The binder covers a largely helical surface of 5-formyltetrahydrofolate cyclo-ligase from Corynebacterium, where a band of nonpolar side chains is bordered by charged residues and short loops. The binder is a helical miniprotein of 68 residues. All structures and binding outcomes described here are computational predictions, and none has been measured.

Target sequence: MDSKTAVRATTRGAREALEQKMLIDVPLVTHLLTHLRTLSPHRVAAYSPLPTEPGGTALLPALVEEGYEVLLPVTLAGGELQWAVYAPGELAPGAFYDIAEPTGPRLPSTVLSTCDVIIVPALGVDRTGVRLGQGAGYYDRALLHAHHQPRIALVYDNEVHDSLPADPHDQPVHTAVTPSGVVSFPS

Starting binder sequence: MTERELELYELFIRAEIKQLYLEGKVDKIYEYFDKEAKNLSEEVKKKIEEVIEEAEEKGYEKYFGLDN

Modelled complex:
Amino acid sequence: MDSKTAVRATTRGAREALEQKMLIDVPLVTHLLTHLRTLSPHRVAAYSPLPTEPGGTALLPALVEEGYEVLLPVTLAGGELQWAVYAPGELAPGAFYDIAEPTGPRLPSTVLSTCDVIIVPALGVDRTGVRLGQGAGYYDRALLHAHHQPRIALVYDNEVHDSLPADPHDQPVHTAVTPSGVVSFPS
Amino acid sequence: MTERELELYELFIRAEIKQLYLEGKVDKIYEYFDKEAKNLSEEVKKKIEEVIEEAEEKGYEKYFGLDN
Repeated sequence: MDSKTAVRATTRGAREALEQKMLIDVPLVTHLLTHLRTLSPHRVAAYSPLPTEPGGTALLPALVEEGYEVLLPVTLAGGELQWAVYAPGELAPGAFYDIAEPTGPRLPSTVLSTCDVIIVPALGVDRTGVRLGQGAGYYDRALLHAHHQPRIALVYDNEVHDSLPADPHDQPVHTAVTPSGVVSFPS
Repeated sequence: MTERELELYELFIRAEIKQLYLEGKVDKIYEYFDKEAKNLSEEVKKKIEEVIEEAEEKGYEKYFGLDN
């Protein structure tokens, strides 16, 4: 078994077994919002969390309530992401995955370069900023359009590892936000 | 608990109730929060009750702005 696959399976299993998720997600979103205020963004790239993902159902409403313009990904064939501005109530199941996607006008992959901050899904991070994703490479390709923006992963405390396996194309993150706080990685 | 933390809890509560409504699971709202609220403060538990009461009084569609 590939070591990345084993870590992904462990993370997914622990997330599915998580109890009292609201009690854990509130501190996580609180730390995220506090950190975002130090960055003073206008446009934030984010994602629509699955039911078991960190931040849960309040992540997107919280970002909108803070006054940010939020871009959400739209999956295309061939591993490409496009984007659309999130408007509350304007999500639908995506064409390729049963993941909520924005229904507004599509923006090209390159629009990510206009974001001030990028919130990236992750199944784990390590102390050097390695990010473990779902394995399809969508964000690794998308982040090539956004070289200089702060990249924030949302993970639970047990998903911050001393070291994770990494491949040459894996794109790192700069910080992780957990229920316990904000963790910054070396540049 | 800070006022900002309570506001964030209220946002979570509204989002969870809205999701349950959209899934046709209004009858599961109390069961869901009984499990999730086990270690939450009385202040948050009171907020859960307030949001449910308001949504029921206005009607879920109107409370969440889903009516056209």

The binder's first helix supplies most of the starting interface. Its Leu8, Tyr9 and Phe12 cover the target's nonpolar band from Met22 to Thr30, while its Leu11, Ala15 and Glu16 face the target's stretch from Thr57 to Ala62. Each variant is compared with the template, meaning the best design so far, and every change is made in the binder.

## Variant 1: Tyr9Ile

The Tyr9Ile variant is predicted to be a worse binder than the template. Tyr9, in the first helix, rests against the target's Met22 and Val26, whereas isoleucine reaches only Val26. The shorter side chain probably leaves Met22 less well covered. A salt bridge from binder Arg4 to target Glu66 and a hydrogen bond from binder Asn39 to target Gln20 also disappear.

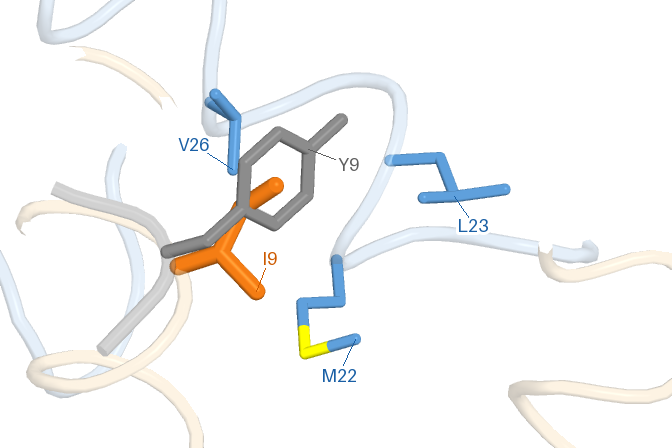
Tyr9Ile is shown with the old side chain in gray, the new one in orange and target Met22, Leu23 and Val26 in blue. In every panel, a dashed line is a polar contact in that particular model; some don't hold up in repeat predictions, and the text doesn't count them.

## Variant 2: Leu8Pro

With Leu8Pro, the modelled interface binds worse. Leu8 lies against the target's Val26, Val29 and Thr30, but the proline variant cannot be placed on the target with confidence. Proline lacks the backbone amide hydrogen that a helix needs, so it may distort the first helix as well as removing a nonpolar contact.

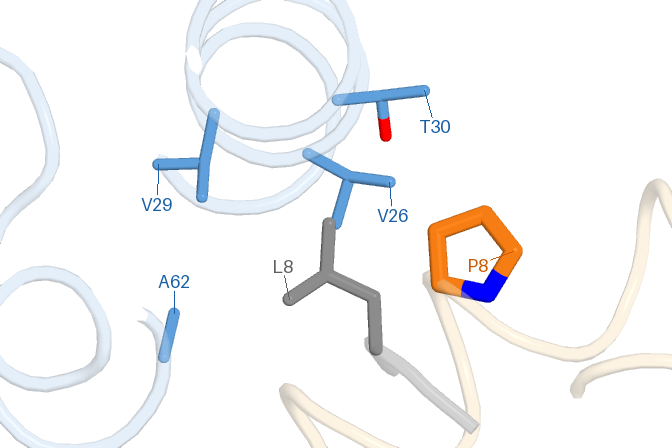
Leu8Pro is shown with target Val26, Val29, Thr30 and Ala62.

## Variant 3: Ala15Ser

Ala15Ser is predicted to favor complex formation. Alanine at this first-helix position touches the target's Thr57, and serine touches both Thr57 and Ala58. Binder Gln19 also reaches Thr57, and binder Asn39 trades packing against target Gln20 for a backbone hydrogen bond to it. A small polar side chain may fit this edge of the site more closely, although no hydrogen bond from the serine is evident. This variant becomes the template.

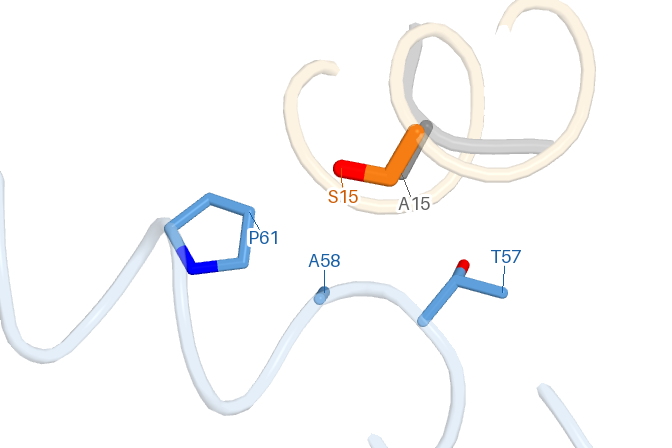
Ala15Ser is shown with target Thr57, Ala58 and Pro61.

## Variant 4: Glu16Arg

According to the model, Glu16Arg likely diminishes binding. Glu16, in the first helix, is hydrogen bonded to the target's Thr57, which arginine only grazes. The neighboring binder residues Ser15 and Gln19 lose their contacts with target Ala58 and Thr57, respectively. The long, positively charged side chain may be difficult to accommodate beside this loop.

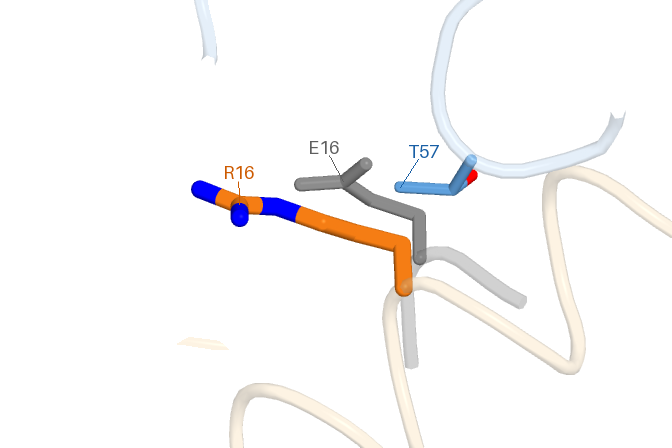
Glu16Arg is shown with target Thr57.

## Variant 5: Lys46Glu

The Lys46Glu change is computed to be roughly neutral for binding. Position 46 lies in the third helix, and neither side chain makes a lasting contact with the target. That separation probably explains why a full reversal of charge is tolerated. The template keeps its lysine.

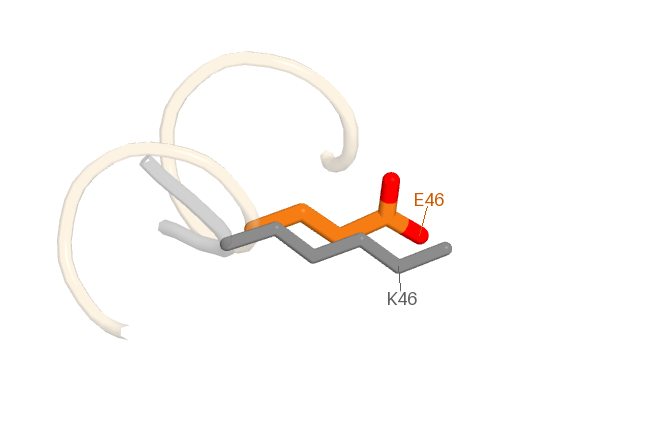
Lys46Glu is shown with no target residue close enough to be drawn.

## Variant 6: Arg14Lys

Should the binder carry Arg14Lys, its affinity is expected to hold about steady. Although position 14 belongs to the first helix, neither arginine nor lysine engages the target consistently, and the charge is preserved. Binder Ser15 loses its contact with target Ala58 at no evident cost. The change is not retained.

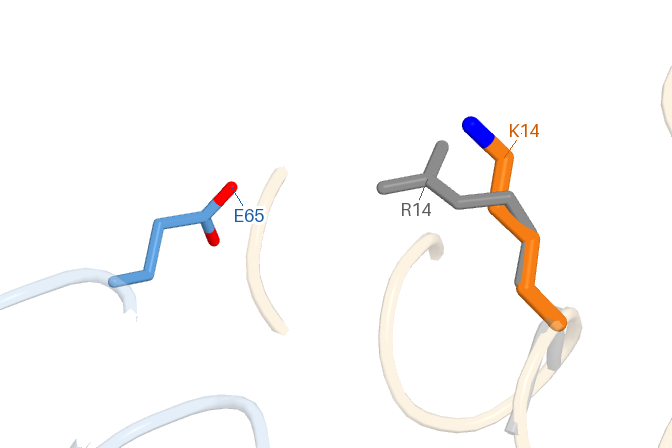
Arg14Lys is shown with target Glu65.

## Variant 7: Leu11Trp and Arg14Asn

The variant combining Leu11Trp and Arg14Asn is predicted to be a far worse binder than the template. Leu11 contacts the target's Pro61, Ala62 and Glu65, while tryptophan retains only Pro61. Binder Phe12 and Ile13 also come away from target Val29 and Met22, respectively. Asn14, like the arginine it replaces, has no stable contact. The bulky indole ring is the more plausible cause, but the pairing prevents a firm assignment.

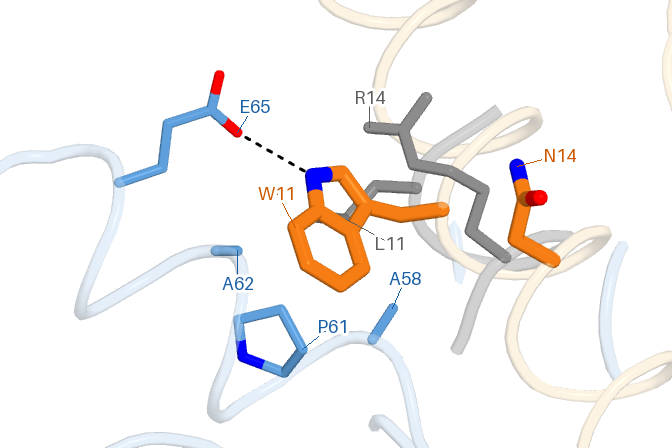
Leu11Trp and Arg14Asn are shown with target Ala58, Pro61, Ala62 and Glu65.

## Variant 8: Leu40Tyr

For the Leu40Tyr variant, the computed interface binds worse. Leu40, in a binder loop, sits against the target's Leu23, and tyrosine extends this contact to Met22. In the first helix, however, Leu8, Ser15 and Gln19 lose contact with target Val26, Ala58 and Thr57, respectively. The larger ring may gain local contact at the price of shifting the main binding helix.

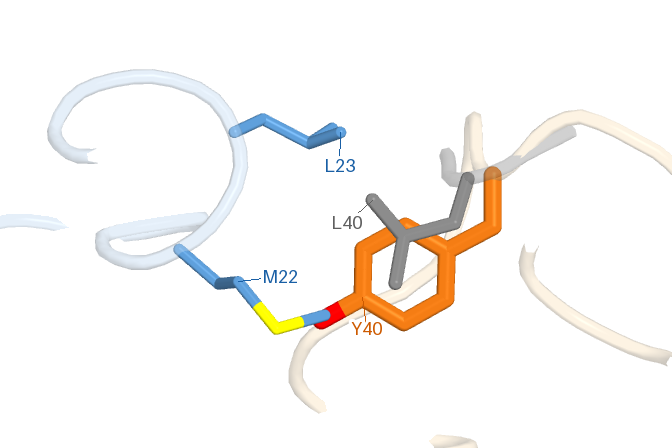
Leu40Tyr is shown with target Met22 and Leu23.

## Variant 9: Tyr9Met

Tyr9Met is expected to disfavor complex formation. Methionine touches the same target residues as tyrosine, Met22 and Val26, so the local contacts do not explain the result. Elsewhere, binder Ile13, Ser15 and Gln19 lose contacts. Together with Tyr9Ile, this suggests that a broad, rigid ring suits the position better than an aliphatic chain.

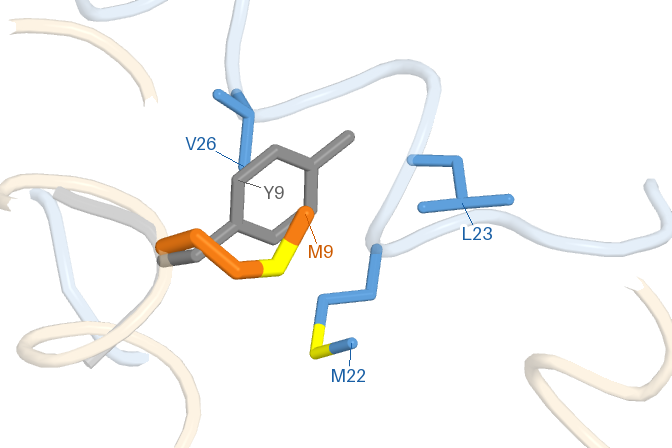
Tyr9Met is shown with target Met22, Leu23 and Val26.

## Variant 10: Leu8Ile

The model indicates that Leu8Ile has little effect on binding. Isoleucine keeps the target's Val26 and Val29 and exchanges Thr30 for Leu33. A nonpolar side chain of the same size appears to fill this space about equally well. Ile13, Ser15 and Gln19 lose the same contacts as in Tyr9Met, so those losses alone are a poor guide to the outcome. Leu8 stays in the template.

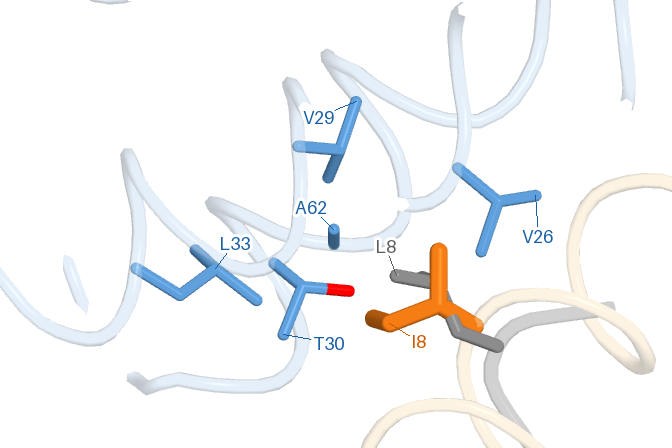
Leu8Ile is shown with target Val26, Val29, Thr30, Leu33 and Ala62.

## Variant 11: Leu8Phe

The Leu8Phe change hurts predicted binding. Phenylalanine keeps the target's Thr30 and reaches Leu33, but gives up both Val26 and Val29. Backbone hydrogen bonds from binder Lys35 and Asn39 to target Gln20 are also lost. The ring is probably too large or too rigid to settle against the valines as leucine and isoleucine do.

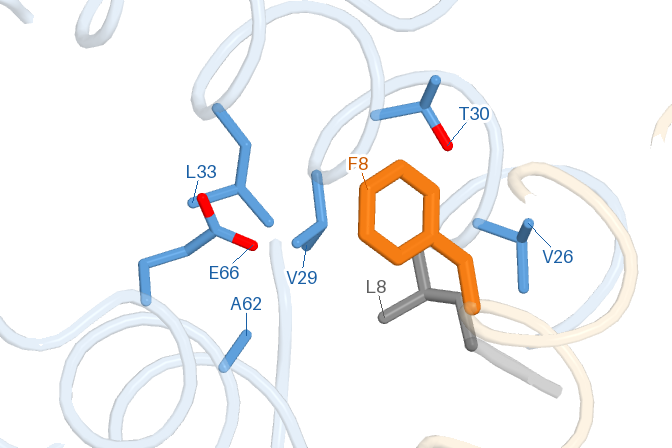
Leu8Phe is shown with target Val26, Val29, Thr30 and Leu33.

## Variant 12: Arg4Lys

With Arg4Lys in the binder, predicted affinity stays about level. In the template, Arg4 sits near the start of the first helix, close to the like-charged Arg37 of the target. Lysine avoids that close approach but finds no steady partner of its own, which may be why little is gained. The template is unchanged.

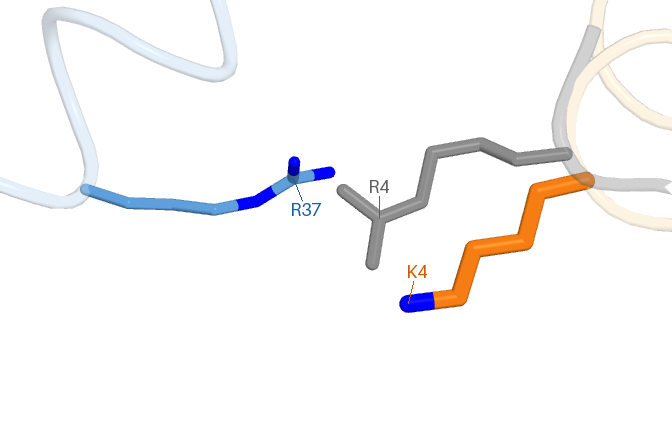
Arg4Lys is shown with target Arg37.

## Variant 13: Leu11Tyr

The Leu11Tyr variant is modelled as a worse binder than the template. Tyrosine keeps the target's Pro61 and adds Ala58, but loses Ala62 and Glu65. Binder Phe12 leaves target Val29, and binder Glu7 comes close to the like-charged target Glu65. This single change supports the inference from the tryptophan variant that large rings fit poorly against this target helix.

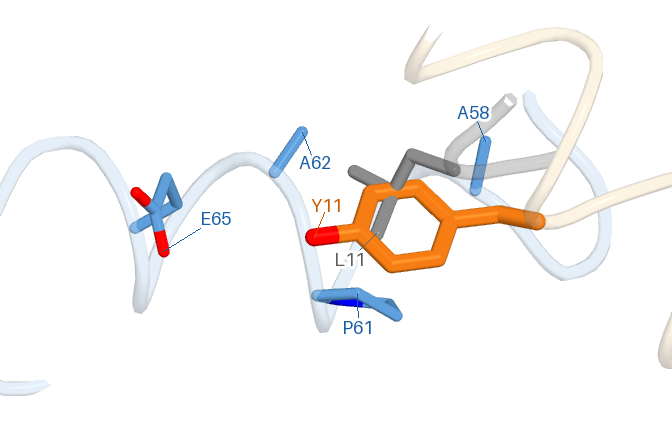
Leu11Tyr is shown with target Ala58, Pro61, Ala62 and Glu65.

## Variant 14: Arg4Met and Leu11Ile

With Arg4Met and Leu11Ile together, the interface is predicted to bind better. Methionine removes the positive charge near the target's Arg37 and lies against Thr30 and Leu33. Isoleucine contacts target Ala58 and Pro61, where leucine contacts Pro61, Ala62 and Glu65. Binder Glu5 also gains target Val26 and Thr30, and binder Leu8 gains Leu33.

Closer nonpolar packing at the start of the helix is a plausible explanation. Ile11 shifts its contacts much as Tyr11 does, but with less bulk. Neither change is tested alone, so the credit belongs to the pair, and both enter the template.

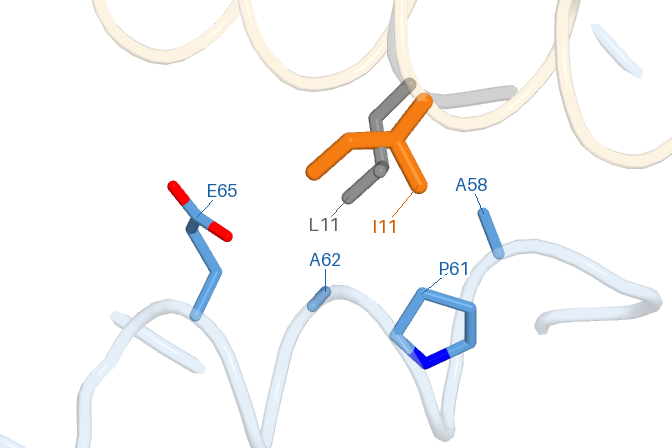
Leu11Ile is shown with target Ala58, Pro61, Ala62 and Glu65.

## Variant 15: Leu8Met and Lys18Thr

In the prediction, Leu8Met with Lys18Thr leaves complex formation essentially unaffected. Leu8 now contacts the target's Val29, Thr30 and Leu33, and methionine exchanges Thr30 for Val26. Position 18, further along the first helix, has no persistent contact as either residue. Binder Phe12, Ser15 and Gln19 regain contacts while Met4 and Glu5 lose some, and these shifts may offset one another. Neither change is kept.

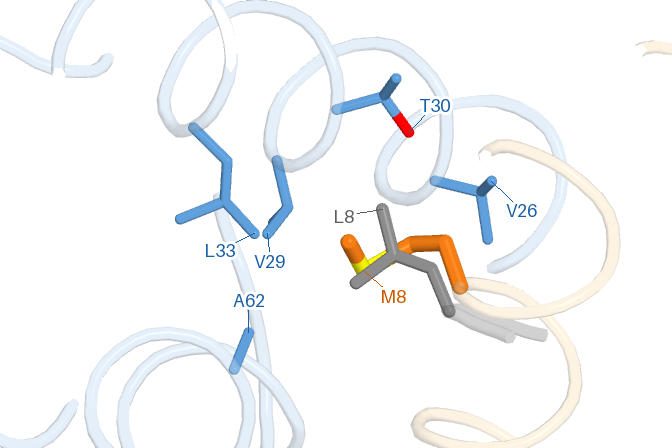
Leu8Met is shown with target Val26, Val29, Thr30 and Leu33.

## Variant 16: Glu16Gly

From what the model says, Glu16Gly likely enhances binding. Glu16 touches the target's Thr57 and forms a hydrogen bond with it, whereas glycine makes no stable contact. Along the same helix, however, binder Met4 gains target Arg37, Ile11 gains Glu65 and Phe12 regains Val29.

Removing the side chain may let the helix seat more closely, despite glycine's low helix propensity. This would also fit the poorer prediction for arginine, which gives up the hydrogen bond while adding bulk. Gly16 is carried into the template.

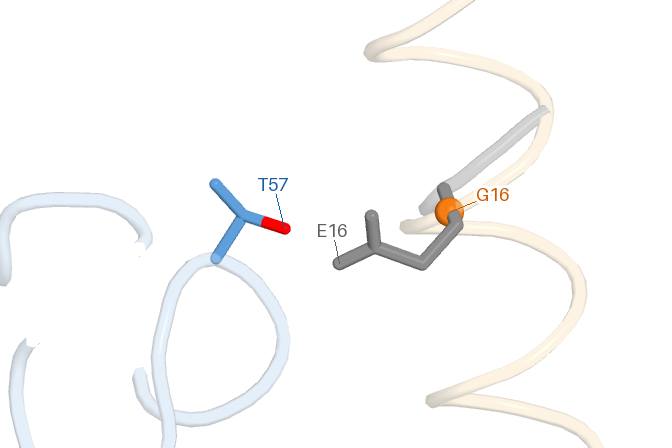
Glu16Gly is shown with target Thr57.

## Variant 17: Phe33Tyr

The Phe33Tyr change is predicted to hurt binding severely. Both rings, projecting from the binder's second helix, contact the target's Met22. Binder Glu36 stops packing against Met22 and gains a hydrogen bond to the backbone of Gln20, while Met4 and Ser15 lose target Arg37 and Ala58. These shifts do not readily explain so large an effect. One possibility is that the added hydroxyl is buried without a partner. The template keeps Phe33.

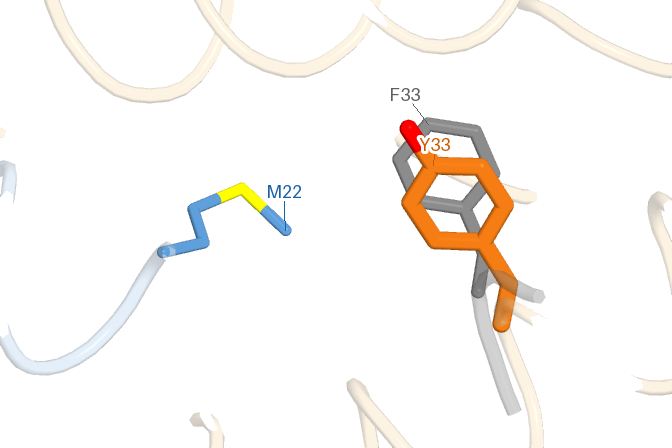
Phe33Tyr is shown with target Met22.

## The final design

The best design overall is variant 16, which carries Arg4Met, Leu11Ile, Ala15Ser and Glu16Gly. It is predicted to bind far better than the starting design, and its interface is modelled with confidence.

Final binder sequence: MTEMELELYEIFIRSGIKQLYLEGKVDKIYEYFDKEAKNLSEEVKKKIEEVIEEAEEKGYEKYFGLDN

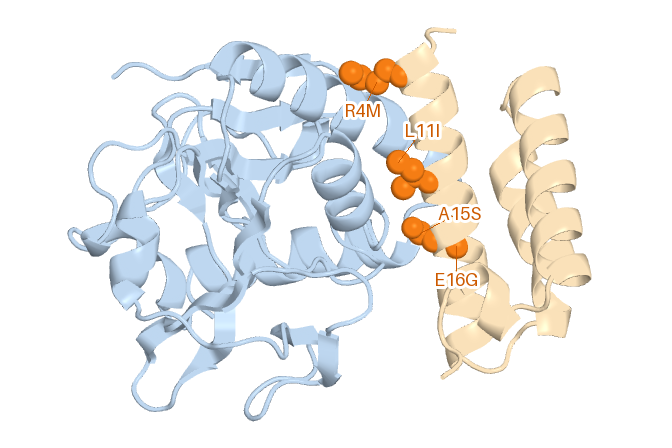
The final complex is shown with the target in pale blue, the binder in pale orange and the side chains that differ from the start as orange spheres.

## What the predictions favor

The predictions favor a mostly nonpolar helix face laid along the target from Met22 to Leu33. Binder Phe12 is central, spanning target Met22, Asp25, Val26, Val29, Gly55 and Ala58, although no variant tests it. Target Met22 is also enclosed by binder Tyr9, Ile13, Phe33 and Glu36, the last of which forms hydrogen bonds to the backbone of Lys21 and Met22. Tyrosine is preferred at binder position 9, phenylalanine at 33, and leucine at 40, beside target Leu23.

Binder positions 8 and 11 suit medium-sized aliphatic side chains. Leucine, isoleucine and apparently methionine serve at 8, while isoleucine at 11 is favored in combination with methionine at 4, which lies against target Thr30, Leu33 and Arg37. Beside target Thr57, small residues fare best, with serine at 15 and glycine at 16. Positions 14, 18 and 46 contribute no steady contact.

The changes to avoid are proline at 8, aromatic rings at 8 or 11, aliphatic replacements at 9, arginine at 16, and tyrosine at 33 or 40. On this surface, the predictions appear to reward the fit of the whole helix more than any one added contact or hydrogen bond.